# Changing a nanobody at its interface with a MarR family regulator

The starting design is a 122-residue nanobody (VHH) set against a MarR family winged helix-turn-helix transcriptional regulator from Paenibacillus.

Target sequence: MEKEFRPYNITRSQWIAMYYIYTHKSMTQRELAEELSIKEPSVVRLLQKLEAEGYLLRSIDDTDKRMKQIQLSDLGTQVCLKLLPIAEKFKQDTIAGISQDDLHTFESVLQRMVDNTRK

Starting nanobody: QVQLQESGGGLVQAGGSLRLSCAVSGSISNFYKMDWYRQAPGKQRELVASLFSSGSTNYADSVKGRFTITRDNAKNTVYLQMNSLKPEDTAVYYCHASRLLPFLSGDGYFYWGQGTQVTVSS

A model of the two together, with the target as the first chain:
Amino acid sequence: MEKEFRPYNITRSQWIAMYYIYTHKSMTQRELAEELSIKEPSVVRLLQKLEAEGYLLRSIDDTDKRMKQIQLSDLGTQVCLKLLPIAEKFKQDTIAGISQDDLHTFESVLQRMVDNTRK
Amino acid sequence: QVQLQESGGGLVQAGGSLRLSCAVSGSISNFYKMDWYRQAPGKQRELVASLFSSGSTNYADSVKGRFTITRDNAKNTVYLQMNSLKPEDTAVYYCHASRLLPFLSGDGYFYWGQGTQVTVSS
Repeated sequence: MEKEFRPYNITRSQWIAMYYIYTHKSMTQRELAEELSIKEPSVVRLLQKLEAEGYLLRSIDDTDKRMKQIQLSDLGTQVCLKLLPIAEKFKQDTIAGISQDDLHTFESVLQRMVDNTRK
Repeated sequence: QVQLQESGGGLVQAGGSLRLSCAVSGSISNFYKMDWYRQAPGKQRELVASLFSSGSTNYADSVKGRFTITRDNAKNTVYLQMNSLKPEDTAVYYCHASRLLPFLSGDGYFYWGQGTQVTVSS
């Protein structure tokens, strides 16, 4: 699974984060943490790795916390989109033979469990 | 494929109100999070309000107390009630939705509307 991402020095989790940033055009660290359903310190570590590979850009105004946004670099965008078909194939392989009704039920139950932890 | 369509934008005087709607072509109960973003000319897109499947909400500091995000599950529609509008609120407003498990869901990952213009004149 992670083998296909290794030439680009990223994990699947890191690729998922890149794809979130790509689809939102830019994101703050907090926004990304909410979308990934993980804590901000974990997001910080994940972003540090992506930045070290040259896949991220910081906001133009680094001195303004309200304007501090994270975007993909041109290279990060190329890598993110090149790996998309591989990620999609992995998803299809993972859900192979599972009905849409079962997948919907699984997601619905998990969503309710997560909702209970937010109250 | 699920689609999001915003409506309700327009020109309004400062201090006025608008209600934006986001019609979803599928069931909104399937989404973990529904959001409104906005983008003013020359600015980056910013999160304005979020509504989680739990019912919890979150707001940008710049709009707290003035904006309210709600949903109507029967109509598969998300709303943004915008009161006490300021010229600074002028932007294109975008509806956004996400699933809890985007890589295990059978359809798309993230859902964006095309946007609706809100212009607040002084």

Numbering runs sequentially along each chain, without an antibody scheme. All structures here are predicted, and every verdict on binding is computed from them rather than measured.

The nanobody sits mostly against helices. In CDR3, R99 forms a salt bridge with target E107, L100 and L101 lie against target L110 and its neighbours, and F103 reaches target W15 and I16. CDR1 and CDR2 meet the helix bearing target Q111, V114 and D115, while framework Y37 and W112 rest against target H24. Each step changes the incumbent, the best design so far, and is compared with it.

## Step 1: F103N

F103N is predicted to weaken binding greatly. The CDR3 phenylalanine lies against target W15 and I16, and with asparagine there the nanobody has no reliable placement. A small polar amide is probably a poor substitute for a ring on this nonpolar surface. The starting design remains the incumbent.

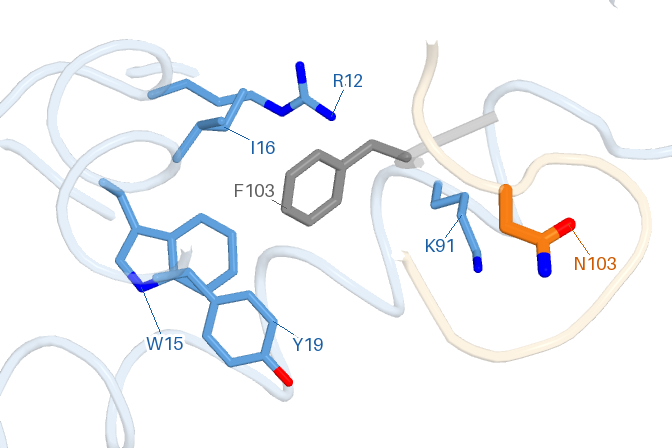
F103N laid onto the earlier pose near target W15 and I16, with the old side chain gray, the new one orange and target residues blue. Dashes in these pictures mark polar contacts in a single prediction; the description keeps to bonds found in a majority of the models.

## Step 2: R99W+L101V

With R99W+L101V, predicted binding is sharply reduced, and the pair is dropped. Tryptophan cannot replace the arginine's salt bridge to target E107, and valine has less reach than the leucine that touches target F106 and L110. The variant's pose is uncertain, and either CDR3 change could be responsible.

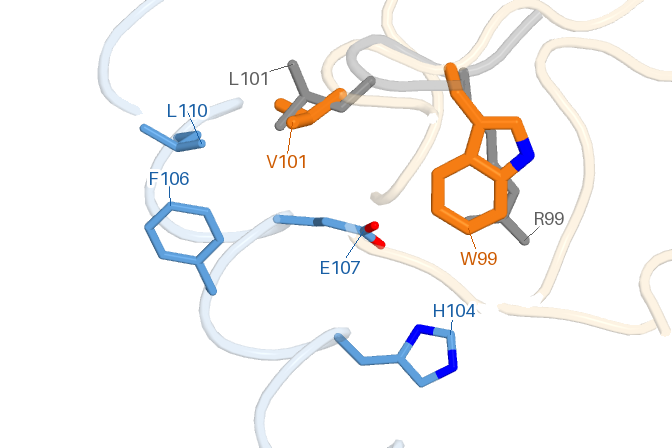
R99W+L101V with target F106, E107 and L110.

## Step 3: R99Y+L104E

R99Y+L104E ranks far worse in the prediction and yields no dependable pose. Besides removing the charge facing target E107, it puts a carboxylate where CDR3 L104 grazes target I95, L103 and F106. Such nonpolar neighbours would plausibly disfavor glutamate, though its effect is not isolated. Neither change is kept.

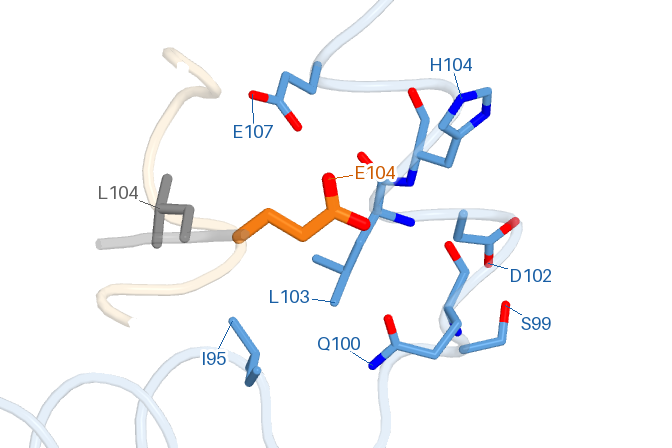
L104E laid onto the earlier pose near target I95, L103 and E107.

## Step 4: S98N+R99S

The modelled interaction gets much weaker with S98N+R99S, so the incumbent stays. In CDR3, S98 hydrogen-bonds to target E35 and R99 pairs with target E107. Asparagine alters the reach of one polar contact and serine removes the charge of the other, but the complex is too uncertain to show which matters.

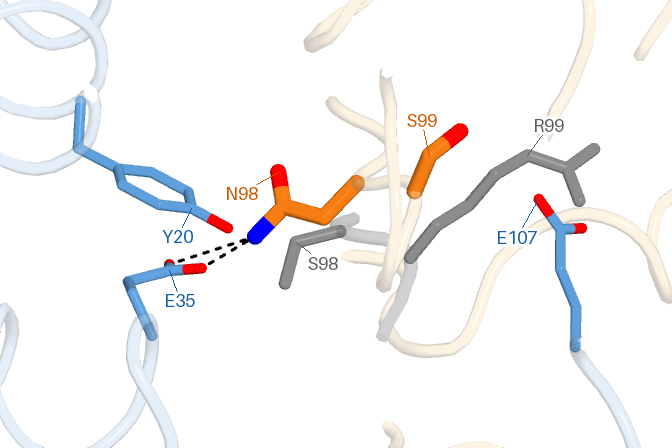
S98N+R99S with target Y20, E35 and E107.

## Step 5: L100M+G106S

L100M+G106S is predicted to strengthen binding and becomes the incumbent. Methionine keeps the leucine's contacts with target L110, Q111 and V114, and now also meets target E107, including through a backbone hydrogen bond. Further along CDR3, serine hydrogen-bonds to target Q100, which glycine only brushes. A flexible nonpolar chain and an added hydroxyl could each help.

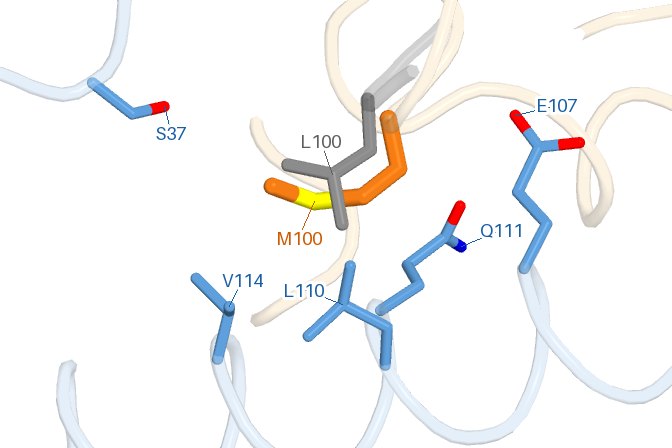
L100M among target E107, L110, Q111 and V114.

## Step 6: F52S+R99G

F52S+R99G is predicted to diminish binding severely and is discarded. In the incumbent, CDR2 F52 lies against target E34 and R118, whose side chains offer carbon surface beneath their charges. Serine gives up the ring, and glycine gives up the salt bridge to target E107. No credible pose remains, and the two losses cannot be separated.

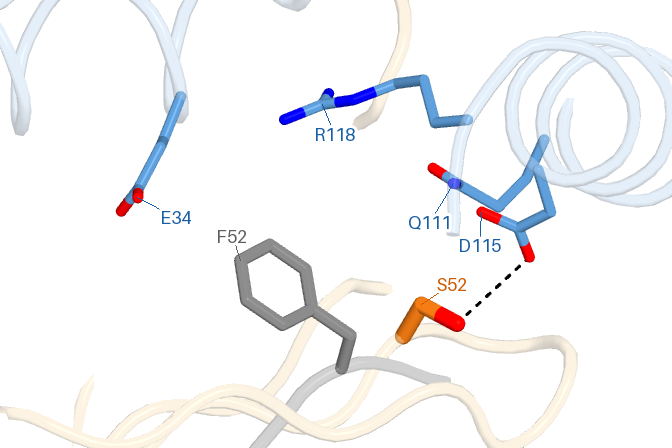
F52S near target E34, D115 and R118.

## Step 7: F52I+F103V

Under F52I+F103V, predicted binding is greatly reduced and the placement becomes unreliable. F52 meets target E34 and R118, while F103 now spans target W15, I16, Y19 and Y20. Both replacements are hydrophobic, which suggests that size or flat shape matters at one or both sites. The phenylalanines stay.

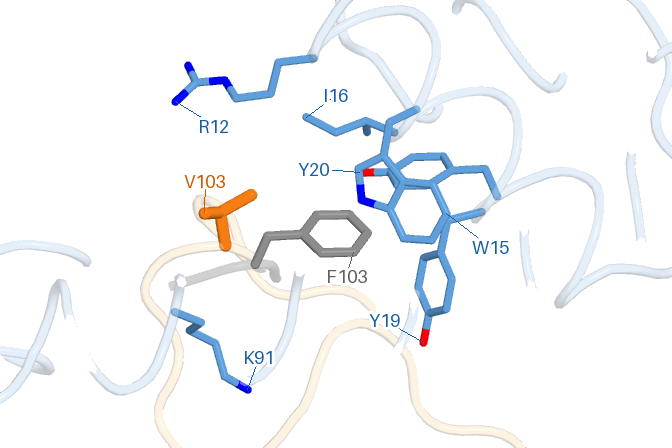
F103V with target W15, I16, Y19 and Y20.

## Step 8: N58Y

N58Y ranks far worse for predicted binding and is not adopted here. The CDR2 asparagine has no consistent target contact, and tyrosine only skims target R30. Meanwhile Y32 loses target V114, F52 loses target E34, and F103 loses target W15. The ring may shift the nanobody, giving up established contacts for a marginal one.

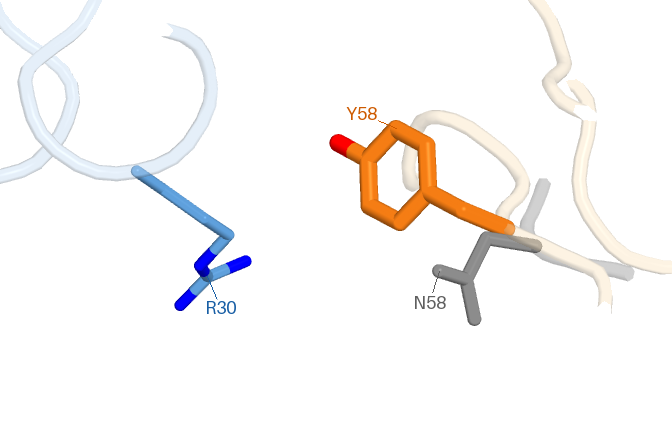
N58Y beside target R30.

## Step 9: F110P

F110P is predicted to boost binding and is carried forward. The CDR3 phenylalanine touches target Y19, Y20 and T23, whereas proline touches only T23. S53 gains a hydrogen bond to target Q111, but H96 and Y109 lose theirs to target H24 and E88. These contacts do not explain the gain. Proline restricts the backbone and may favor a useful loop shape.

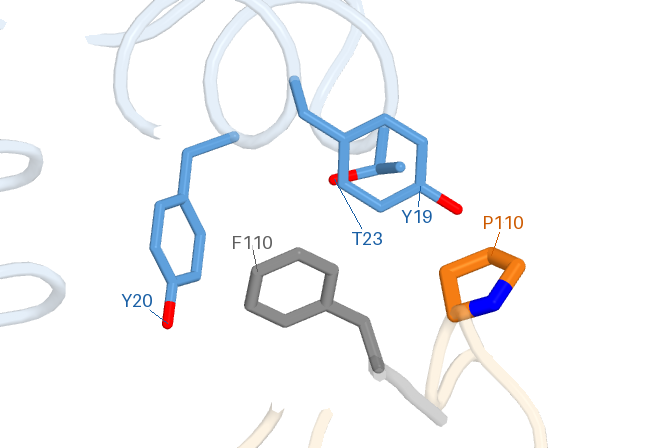
F110P with target Y19, Y20 and T23.

## Step 10: N30D

With N30D, predicted binding is essentially unchanged, so the incumbent stands. The CDR1 asparagine grazes target H104 and Q111, while aspartate rests against H104 and hydrogen-bonds to it. Y32 gains a bond to the backbone of target E34 but loses target V114 and R118, and S53 loses its bond to target Q111. Gains and losses appear to cancel.

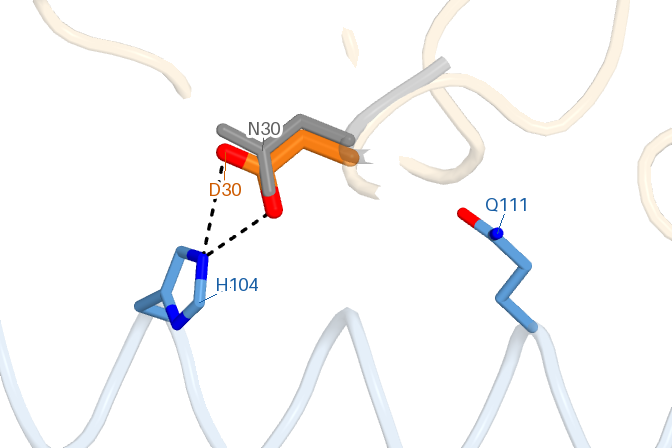
N30D near target H104 and Q111.

## Step 11: N58Y+S106R

The modelled interaction gets stronger with N58Y+S106R, giving a new incumbent. Tyrosine now lies against target R30, which asparagine only brushes, and aromatic rings often sit well beside arginine. R106 trades the serine's hydrogen bond to target Q100 for contact along that residue. L104 also gains target T94, and P110 gains target Y19.

N58Y alone ranks far worse in step 8, so its effect may depend on P110, R106 or both. The gain here belongs to the pair.

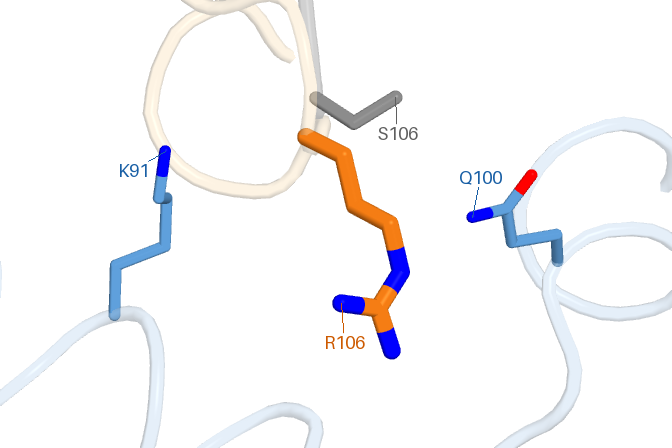
S106R with target K91 and Q100.

## Step 12: S98P+L101F

S98P+L101F is predicted to weaken binding drastically and is set aside. Proline removes the hydroxyl that bonds to target E35 and constrains CDR3. Phenylalanine adds bulk where leucine fits against target F106, E107 and L110 and makes a backbone hydrogen bond to E107. Either could disturb the loop, and no trustworthy pose emerges.

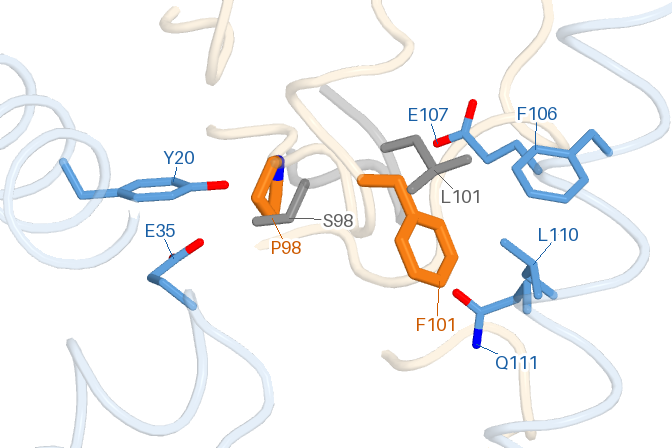
S98P+L101F with target E35, F106, E107 and L110.

## Step 13: R99Y

R99Y by itself ranks far worse, with no convincing predicted placement, so arginine stays. This step isolates a position previously changed only in pairs. Tyrosine offers bulk and a hydroxyl but no positive charge for target E107. Since variants carrying tryptophan, serine or glycine here also fare badly, the salt bridge is probably an anchor.

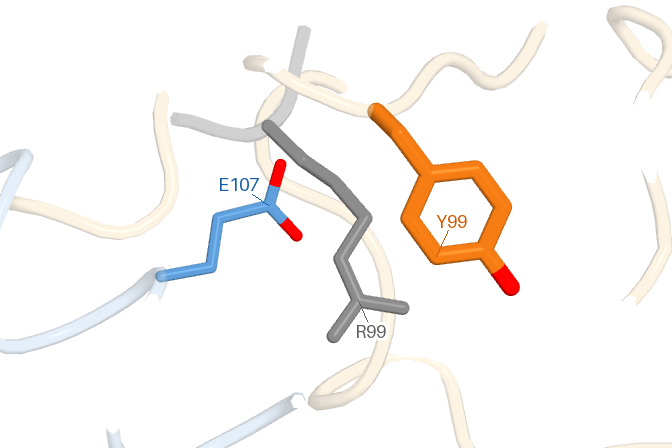
R99Y beside target E107.

## Step 14: Y32I+S53N

For Y32I+S53N, predicted binding is much reduced, the pose is in doubt, and the incumbent is retained. CDR1 Y32 lies against target Q111 and V114 and hydrogen-bonds to target E34 and R118, a dual role that an isoleucine side chain cannot fill. CDR2 S53 touches target Q111 and bonds to target D115, where asparagine may be too large. Neither effect is isolated.

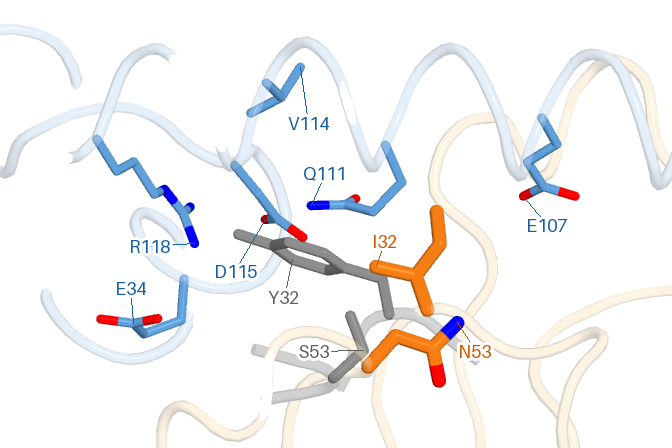
Y32I+S53N with target E34, Q111, V114, D115 and R118.

## Step 15: F52Y+L101I

F52Y+L101I is predicted to diminish binding and is not kept. Tyrosine stays against target R118 and exchanges packing with target E34 for a hydrogen bond. Isoleucine preserves the leucine's contacts with target F106, E107 and L110, though L104 loses target T94. So similar an interface leaves the decline largely unexplained.

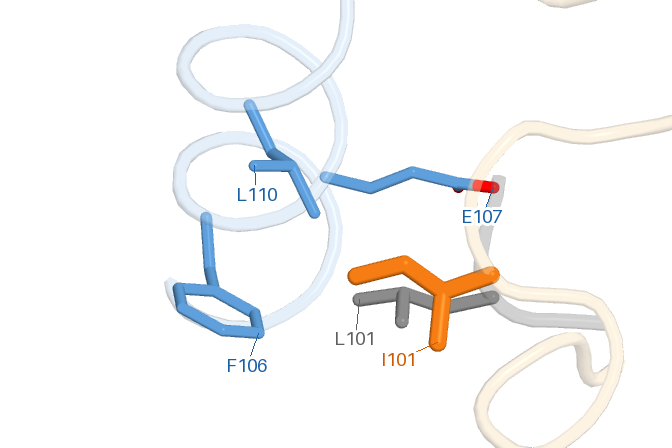
L101I with target F106, E107 and L110.

## Step 16: P102I

The modelled interaction gets far weaker with P102I, and proline stays. Isoleucine presses against target Y20, which proline only grazes, and F103 gains target K91. However, L101 loses its backbone bond to target E107, F103 loses target Y19, and L104 loses target T94. Proline probably holds this stretch of CDR3 in a shape that positions its neighbours.

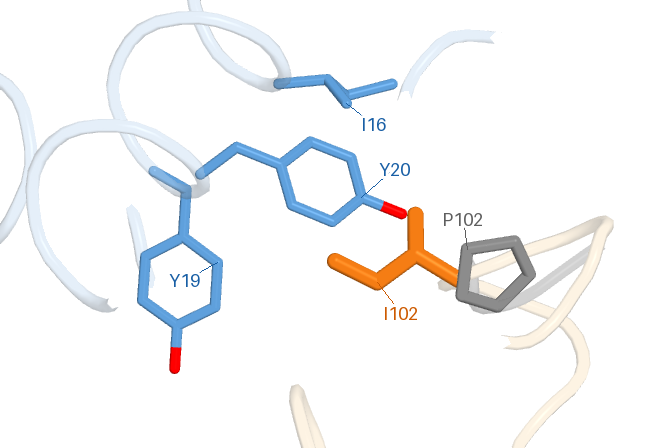
P102I near target I16, Y19 and Y20.

## The final design

The best design overall comes from step 11 and carries N58Y+L100M+G106R+F110P relative to the start. Its predicted binding is greatly improved, and its interface is modelled with confidence.

Final nanobody: QVQLQESGGGLVQAGGSLRLSCAVSGSISNFYKMDWYRQAPGKQRELVASLFSSGSTYYADSVKGRFTITRDNAKNTVYLQMNSLKPEDTAVYYCHASRMLPFLSRDGYPYWGQGTQVTVSS

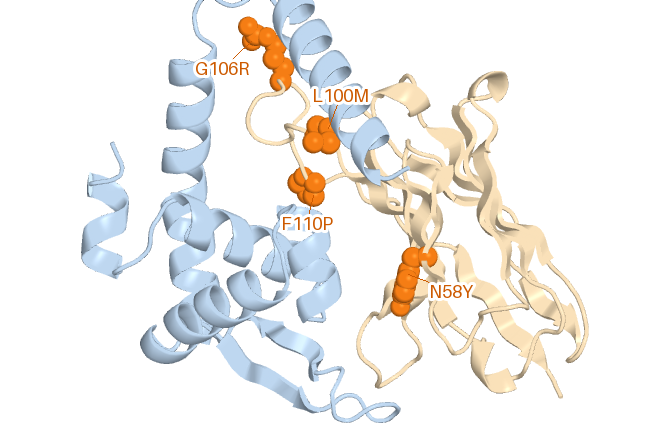
The whole final complex, with the target pale blue, the nanobody pale orange and the side chains that differ from the start as orange spheres.

## What this target wants from a binder

The predictions favor a CDR3 with arginine at 99 facing target E107 and a large nonpolar ring at 103 against target W15, I16, Y19 and Y20. They also favor prolines at 102 and 110, probably for loop shape. Single changes support each of these choices.

Evidence from paired changes is less certain. It favors methionine at 100 and leucine at 101 around target L110, leucine at 104 near target I95, and serines at 98 and 53 for target E35 and D115. Aromatic Y32 and F52 appear to suit the surface around target E34 and R118. Y58 against target R30 is favored only in the design that also has R106 and P110. Framework Y37 and W112 maintain contact with target H24 but are untested.

The predictions argue against removing the charge at 99, making 103 small or polar, or giving up the proline at 102. They also caution against pursuing a new local contact at the expense of established ones elsewhere in the interface.